Engineer: The target is a protein kinase domain-containing protein from Mesangiospermae: MGERLLVYEFMPHGTLHDHLHEGLSSLNWSLRLKIAMQAGKGLEYLHNKVVPPIVHRDVKSSNILLDSDWGARIADFCLLAPNEKDLNQDMKDDIYNFGIVLLEILSGRKAYDRDCTPPSIVDWAVPHIRKGKAAALIDRFVALPRNVEPLLELADIVELTVRENPSERPDMSVVAASLEQLAKDGLIL

The starting nanobody, numbered sequentially, is: QLQLVESGGGLVQPGGSLRLSCAASGFTISRFNMAWVRQPHGKGLEYIATILRLGGPAWYSDSVKGRFTISRDNAKNTLYLQMNSLKPEDTAMYYCARLPGYPGDDGNDYKGQGTQVTVSS

Here is the predicted structure of the unmutated complex.
């Protein structure tokens, strides 16, 4: 409880959800890739660096907080959760939900929206990605970068993270490393 | 025509090693995410190693992590799987796969015909 309160005091720009879906600001692509990378590094830390690993269990855009430098931190995980029997499966659920956050970053679309067909962002996005049509996912309200390739590569990463079979999803160490490369490429956009 | 041709399978004793090769033609492997997929007899497909076109670390399933290494040689347009410390449960047909995302794809992974690996005393 107290750790969560202290973290929030240093996060003056609110949540990623507020900026993507509630009109708080228009995040440009360089910043979106930075946020994706930093949130990914945060989840990688929990999954792959902490011993024993910590499962977040509530990965979503409203749990990604933005600090004064527009850096991202993943929040609202439970440090007191007991060790679980199927730790690997639980971590794969986190990876799936992180893939949903990446789709929100890419598209500006909510994870679930009753007014859309289909309402699930994953059901909408995955067919486009798999057929080489990921450009159609790119948020129309943000000026396109001169080179869209990093955004298409982000979509490729997403496809792996949201695969129905959890065993096909890469570990966060792989996801975070890929996002780090994209964020470097995105600084050149 | 697109083609993936796996080779290097065979019979090996437990604790042994094999190196699988996958020669690709009709496309450039460095432009795609590539994977090794195996299917034990009478069971479903298992994705065991993936190499991303972006680079970075390869991904491995828990069943093979630390024992297998995926790599590619872009000059030879060839994907490799180095398999060490082989166990009987590694016995399977091994497929090279090109993951989807190219314009004109039907949305499915493209797999070759496979190469059999049998680990037995």
């Amino acid at each position: 409880m107290g750790e969560r309160l202290l973290v929030y005091e240093f996060m003056p720009h609110g949540t990623l959800h507020d900026h993507l879906h509630e009109g708080l600001s228009s995040l440009n692509w360089s910043l979106r890739l930075k946020i994706a990378m930093q949130a990914g590094k945060g989840l990688e830390y929990l999954h792959n660096k902490v011993v024993p690993p910590i499962v977040h269990r509530d990965v979503k855009s409203s749990n990604i907080l933005l600090d004064s430098d527009w850096g991202a931190r993943i929040a609202d995980f439970c440090l007191l959760a007991p060790n679980e029997k199927d730790l690997n499966q639980d971590m794969k659920d986190d990876i799936y939900n992180f893939g949903i956050v990446l789709l929100e970053i890419l598209s500006g679309r909510k994870a679930y929206d009753r007014d859309c067909t289909p309402p699930s962002i994953v059901d909408w996005a995955v067919p486009h990605i798999r057929k080489g049509k990921a450009a159609a996912l790119i948020d129309r309200f943000v000026a396109l970068p001169r080179n869209v390739e990093p955004l298409l590569e982000l979509a490729d990463i997403v496809e792996l993270t949201v695969r129905e079979n959890p065993s096909e999803r890469p570990d966060m160490s792989v996801v975070a490393a890929s996002l780090e490369q994209l964020a470097k490429d995105g600084l050149i956009l | 025509q697109l083609q993936l041709v796996e080779s290097g399978g065979g019979l090996v004793q437990p604790g042994g090693s094999l190196r699988l090769s996958c020669a690709a033609s009709g496309f450039t492997i460095s432009r795609f995410n590539m994977a090794w997929v195996r299917q034990p007899h009478g069971k479903g497909l298992e994705y065991i190693a993936t190499i991303l076109r972006l680079g970075g670390p390869a991904w491995y399933s828990d069943s093979v992590k630390g024992r297998f290494t995926i790599s590619r040689d872009n000059a030879k347009n060839t994907l490799y799987l180095q398999m060490n410390s082989l166990k009987p449960e590694d016995t399977a047909m091994y497929y090279c796969a090109r993951l989807p995302g190219y314009p004109g794809d039907d949305g499915n992974d493209y797999k070759g015909q496979g190469t059999q690996v049998t680990v037995s005393s």

Analyst: All structures and effects on binding here are computed predictions, not measurements.

Engineer: The binder's G101 makes a backbone hydrogen bond with the target's R130, while Y102 grazes target K131 and G132. Would G101Y with Y102M hold the target more firmly?

Analyst: No, far less firmly, the prediction says. M102 rests against target R130 and K131, but Y101 loses the backbone bond and the pose shifts. The loop may need glycine's flexibility.

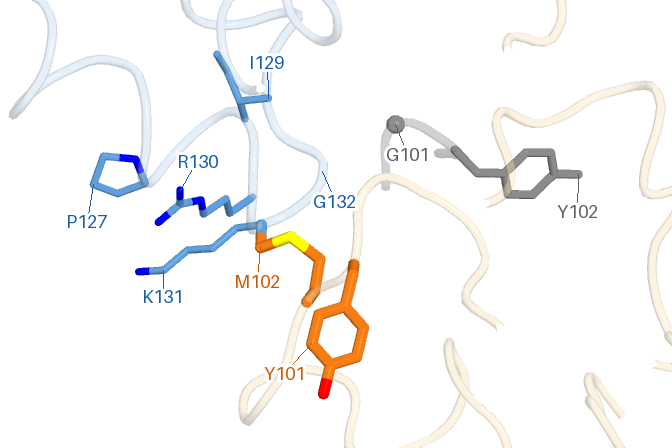
G101Y and Y102M near target R130 and K131, with old side chains gray, new ones orange and target residues blue. Each close-up shows one of several predicted models, with close polar atoms joined by dashes; the text goes by what most predictions agree on, which may be fewer bonds.

Engineer: Binder L54 lies against target E153, I157 and L182, and D106 brushes target K131. Is L54F with D106S an improvement or a regression?

Analyst: Neither; predicted binding is on par, so the starting design stays. F54 adds target S178, and S106 remains peripheral. This partly hydrophobic patch seems to tolerate a ring.

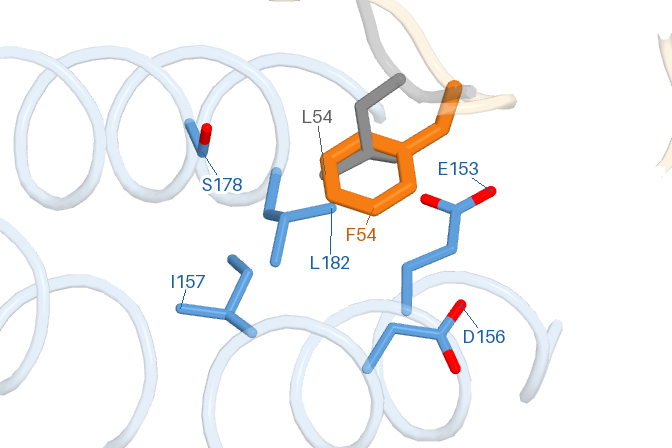
L54F among target E153, I157, S178 and L182.

Engineer: Binder G104 skims target K131, and D109 forms a salt bridge with target R163. Is binding preserved, improved or reduced after G104S and D109E?

Analyst: Preserved, as modelled. S104 stays marginal and E109 loses the bridge. New contacts in the shifted pose, including binder Y102 against target L152, may compensate.

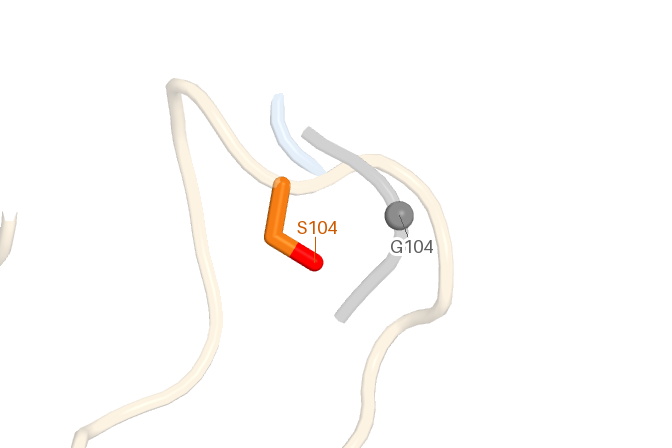
G104S, with no target residue close enough to draw.

Engineer: Binder N33 lightly touches target D156, as L99 does target L160 and R163. Do N33Y and L99W improve binding?

Analyst: No, predicted binding is far worse. No reliable pose emerges, so contacts cannot explain it, though two large rings might crowd the interface.

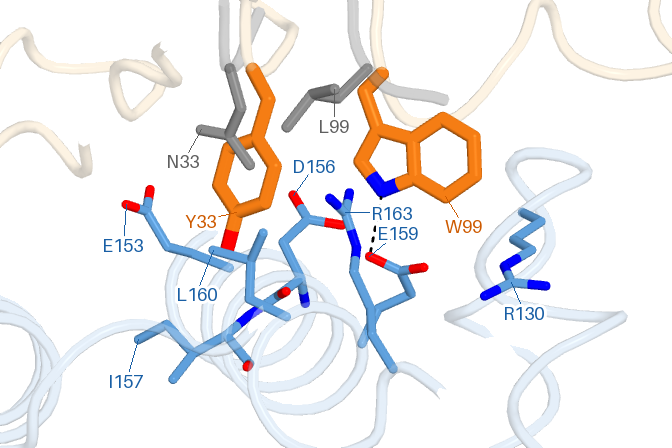
N33Y and L99W near target D156, L160 and R163.

Engineer: Binder G107 hydrogen-bonds through its backbone to target R130, and G104 grazes target K131. Would G104S with G107D give a firmer hold?

Analyst: No, the expected hold is about the same. Neither new residue keeps a steady contact, but packing gained on target L160, V174 and S178 may offset that.

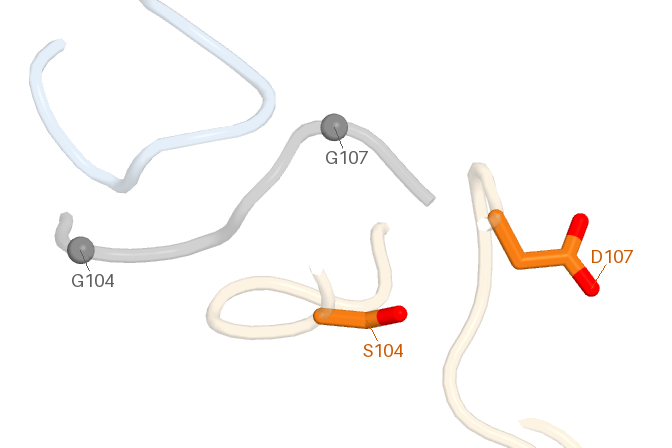
G104S and G107D, with no target residue close enough to draw.

Engineer: Still on the starting design, L54 meets target E153, I157 and L182, while P103 brushes target K131 and G132. Is L54I with P103F a step forward or back?

Analyst: A predicted step forward, making this the best design so far. I54 trades target I157 for S178, and F103 has no lasting contact. Binder Y102 now engages target L152, E153 and D156, perhaps because removing proline frees the loop, though neither substitution is isolated.

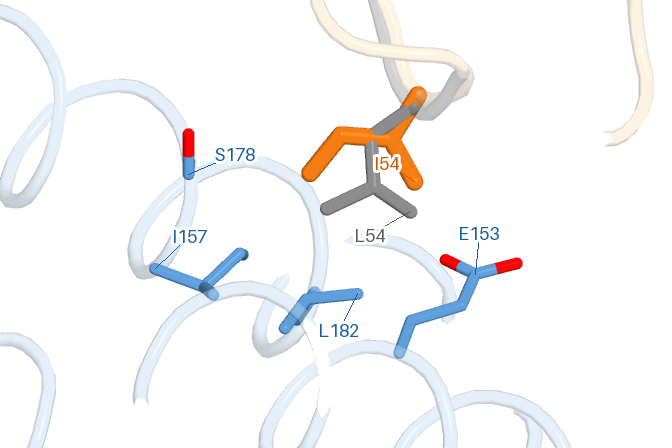
L54I beside target E153, I157, S178 and L182.

Engineer: With both carried forward, binder N33 skims target D156 and L160, and L99 skims target L160 and R163. How does binding fare after N33Y and L99R?

Analyst: It is reduced in the prediction. The pose shifts, Y33 meets target D156, and R99 bridges to target E159 but sits near R163. Repulsion or added bulk may outweigh the bridge.

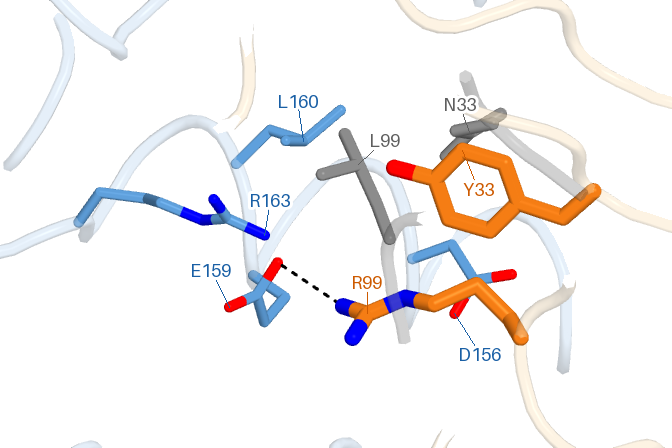
N33Y and L99R near target D156, E159 and R163.

Engineer: Binder G101 now grazes target I129, G132 and D156, while G107 bonds to target R130. Do G101H and G107E improve binding?

Analyst: No, computed binding is worse. H101 makes a backbone bond with target R130, but E107 has no stable partner. The pose shifts and binder Y102 leaves target L152, E153 and D156, a plausible cost.

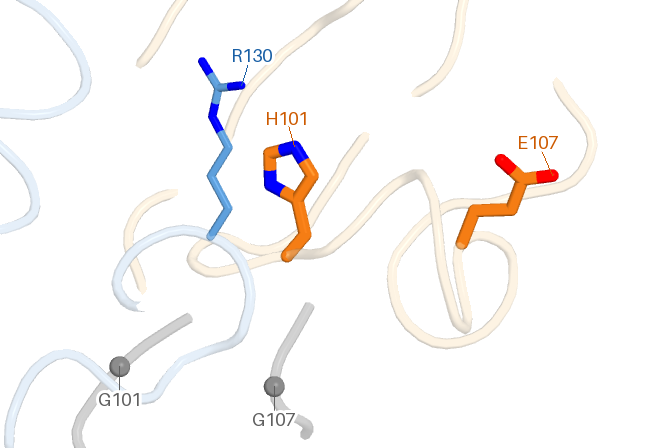
G101H and G107E with target R130.

Engineer: Binder G101 has those same light contacts, and G104 brushes target K131 and G132. Would G101R with G104K grip more tightly?

Analyst: No, the modelled grip is far weaker. R101 only grazes target K131 and G132, K104 finds no steady partner, and binder D109 loses its bridge. Added positive charge may be unwelcome near target R130 and K131.

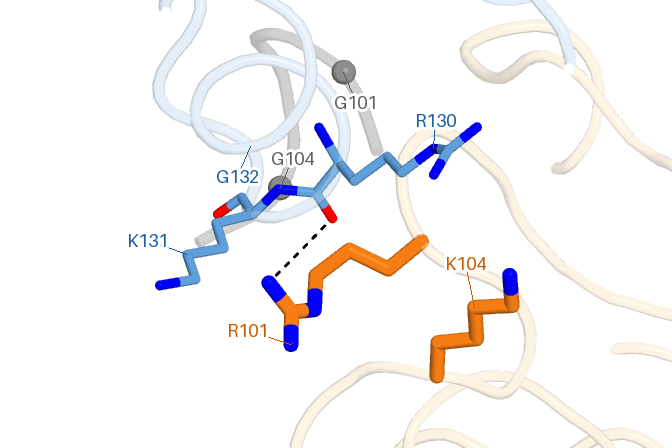
G101R and G104K near target R130, K131 and G132.

Engineer: Binder Y102 lies against target L152 and E153, with a backbone bond to D156; F103 has no regular contact. Is Y102W with F103Y an improvement or a regression?

Analyst: A predicted regression. W102 keeps those contacts and adds target E149 and a hydrogen bond to E153, while Y103 stays free. The contacts don't explain the loss.

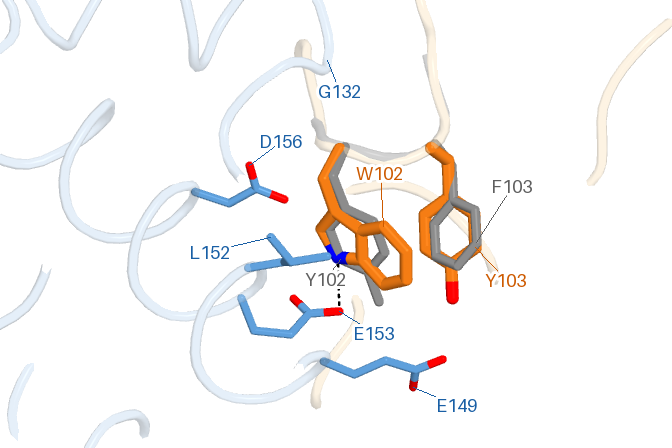
Y102W and F103Y near target E149, L152, E153 and D156.

Engineer: Binder P57 rests on target A177, and Y102 still engages target L152, E153 and D156. Is binding preserved, improved or reduced following P57L and Y102K?

Analyst: Improved, by prediction, so this becomes the best design so far. L57 adds target S178, and K102 lies against target R130. In the shifted pose, binder I54 reaches target Q181 and P100 settles on target I129 and D156. That broader packing may explain the pair's gain.

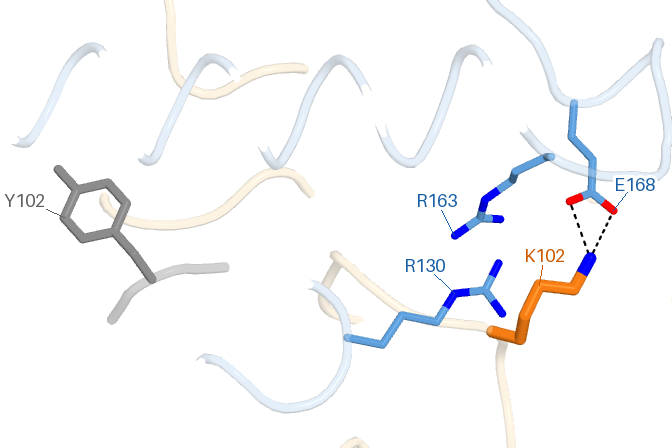
Y102K with target R130, R163 and E168.

Engineer: In that design, R31 has no steady contact and K102 touches target R130. Do R31K and K102S improve binding?

Analyst: No, they are predicted to be roughly neutral and aren't kept. K31 stays free, while S102 hydrogen-bonds to target D156, possibly balancing binder R53's lost bridge to target E149.

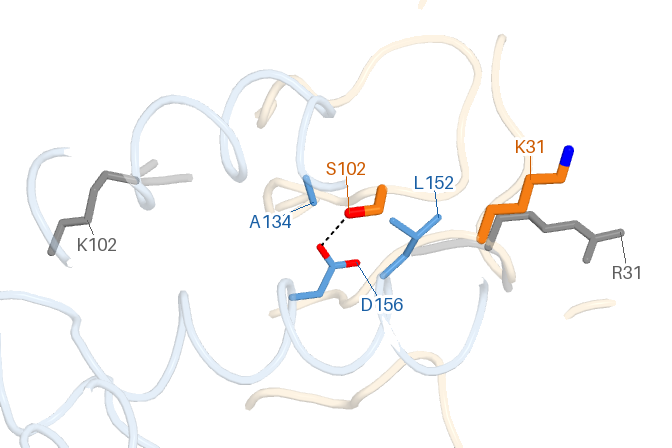
R31K and K102S with target A134, L152 and D156.

Engineer: Binder I54 contacts target S178, Q181 and L182, and L57 contacts target A177 and S178. Would I54A with L57I hold more firmly?

Analyst: No, less firmly, as modelled. I57 keeps the same partners, but A54 merely brushes target E153 and Q181. Alanine is probably too small for this patch.

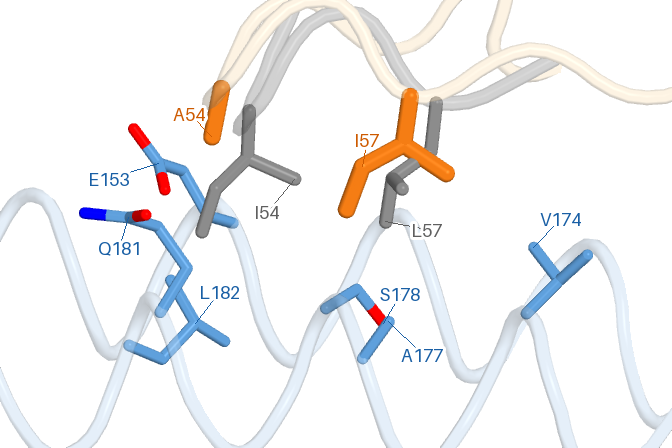
I54A and L57I near target A177, S178, Q181 and L182.

Engineer: Binder N108 grazes target R130, and D109 now lacks a steady partner. Is N108G with D109E a gain or a loss?

Analyst: A large predicted loss. G108 still grazes target R130 and E109 bridges to target R163, but binder P100 leaves target I129, D156 and E159. That packing may matter more than the bridge.

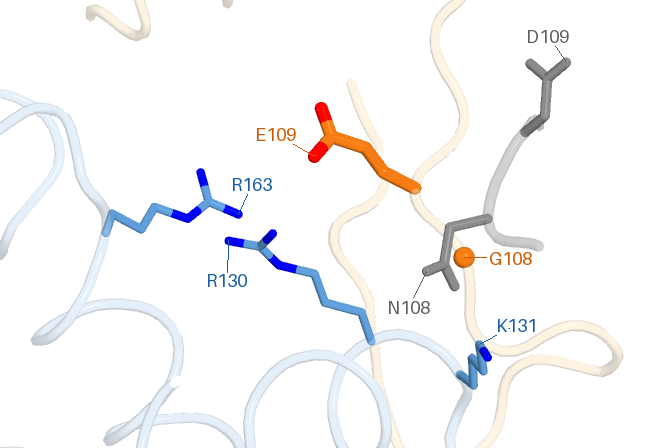
N108G and D109E near target R130, K131 and R163.

Engineer: Binder K102 leans on target R130, while G104 has no lasting contact. What happens to binding with K102S and G104S?

Analyst: It is expected to fall. S102 hydrogen-bonds to target D156 and S104 skims target R130 through G132. Binder P100 again loses its packing on target I129, D156 and E159, which may be responsible.

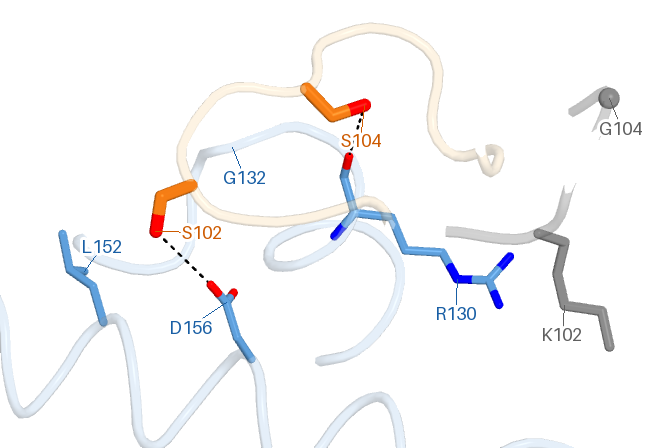
K102S and G104S near target R130, G132, L152 and D156.

Engineer: Neither R31 nor D109 of the binder steadily touches the target. Do R31K and D109E improve binding?

Analyst: No, they worsen predicted binding. K31 remains free, and E109 bridges to target R163 but approaches the like-charged E168. The pose shifts, costing binder R53 its bridge to target E149; either effect could contribute.

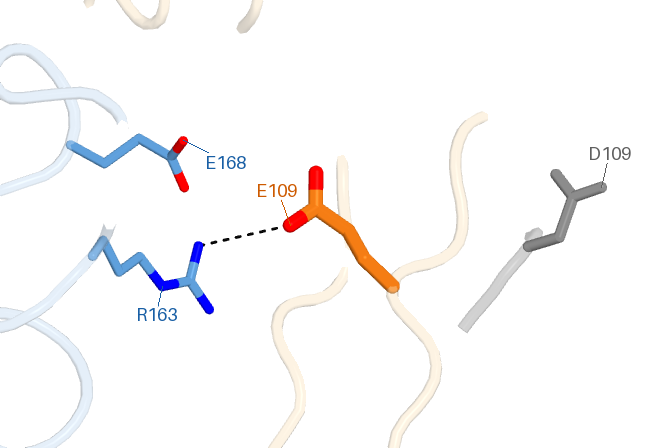
D109E beside target R163 and E168.

Engineer: Which design is best overall?

Analyst: The one carrying L54I, P57L, Y102K and P103F, with a confidently modelled interface and far better predicted binding than the start: QLQLVESGGGLVQPGGSLRLSCAASGFTISRFNMAWVRQPHGKGLEYIATILRIGGLAWYSDSVKGRFTISRDNAKNTLYLQMNSLKPEDTAMYYCARLPGKFGDDGNDYKGQGTQVTVSS

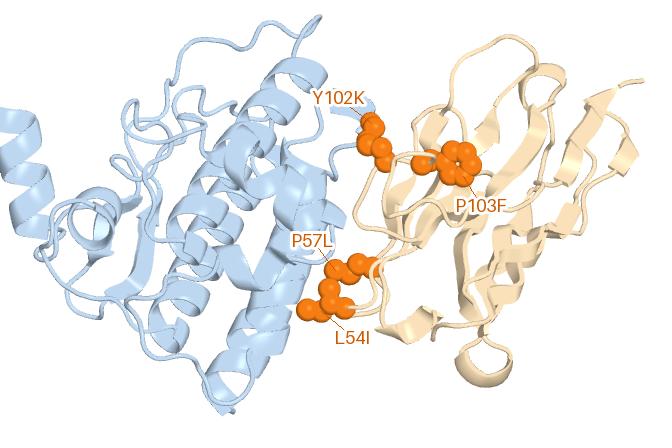
The final complex, with the target pale blue, the binder pale orange and side chains changed from the start as orange spheres.

Engineer: What does this target want from a binder?

Analyst: The predictions favor sizeable hydrophobic side chains at binder positions 54 and 57, against the target helix spanning A177 to L182. Positive R53 pairs with target E149 and E153, aromatic W59 covers target L160, P170 and V174, and Y47 meets target E168, though none of these three is varied. In the binder's long loop, the favored arrangement has compact P100 against target I129, D156 and E159, glycine at 101, and lysine at 102 along target R130.

Since substitutions come in pairs, individual blame is uncertain. Still, the predictions argue against bulk at 101 or at both 33 and 99, alanine at 54, and salt bridges gained at the expense of existing packing.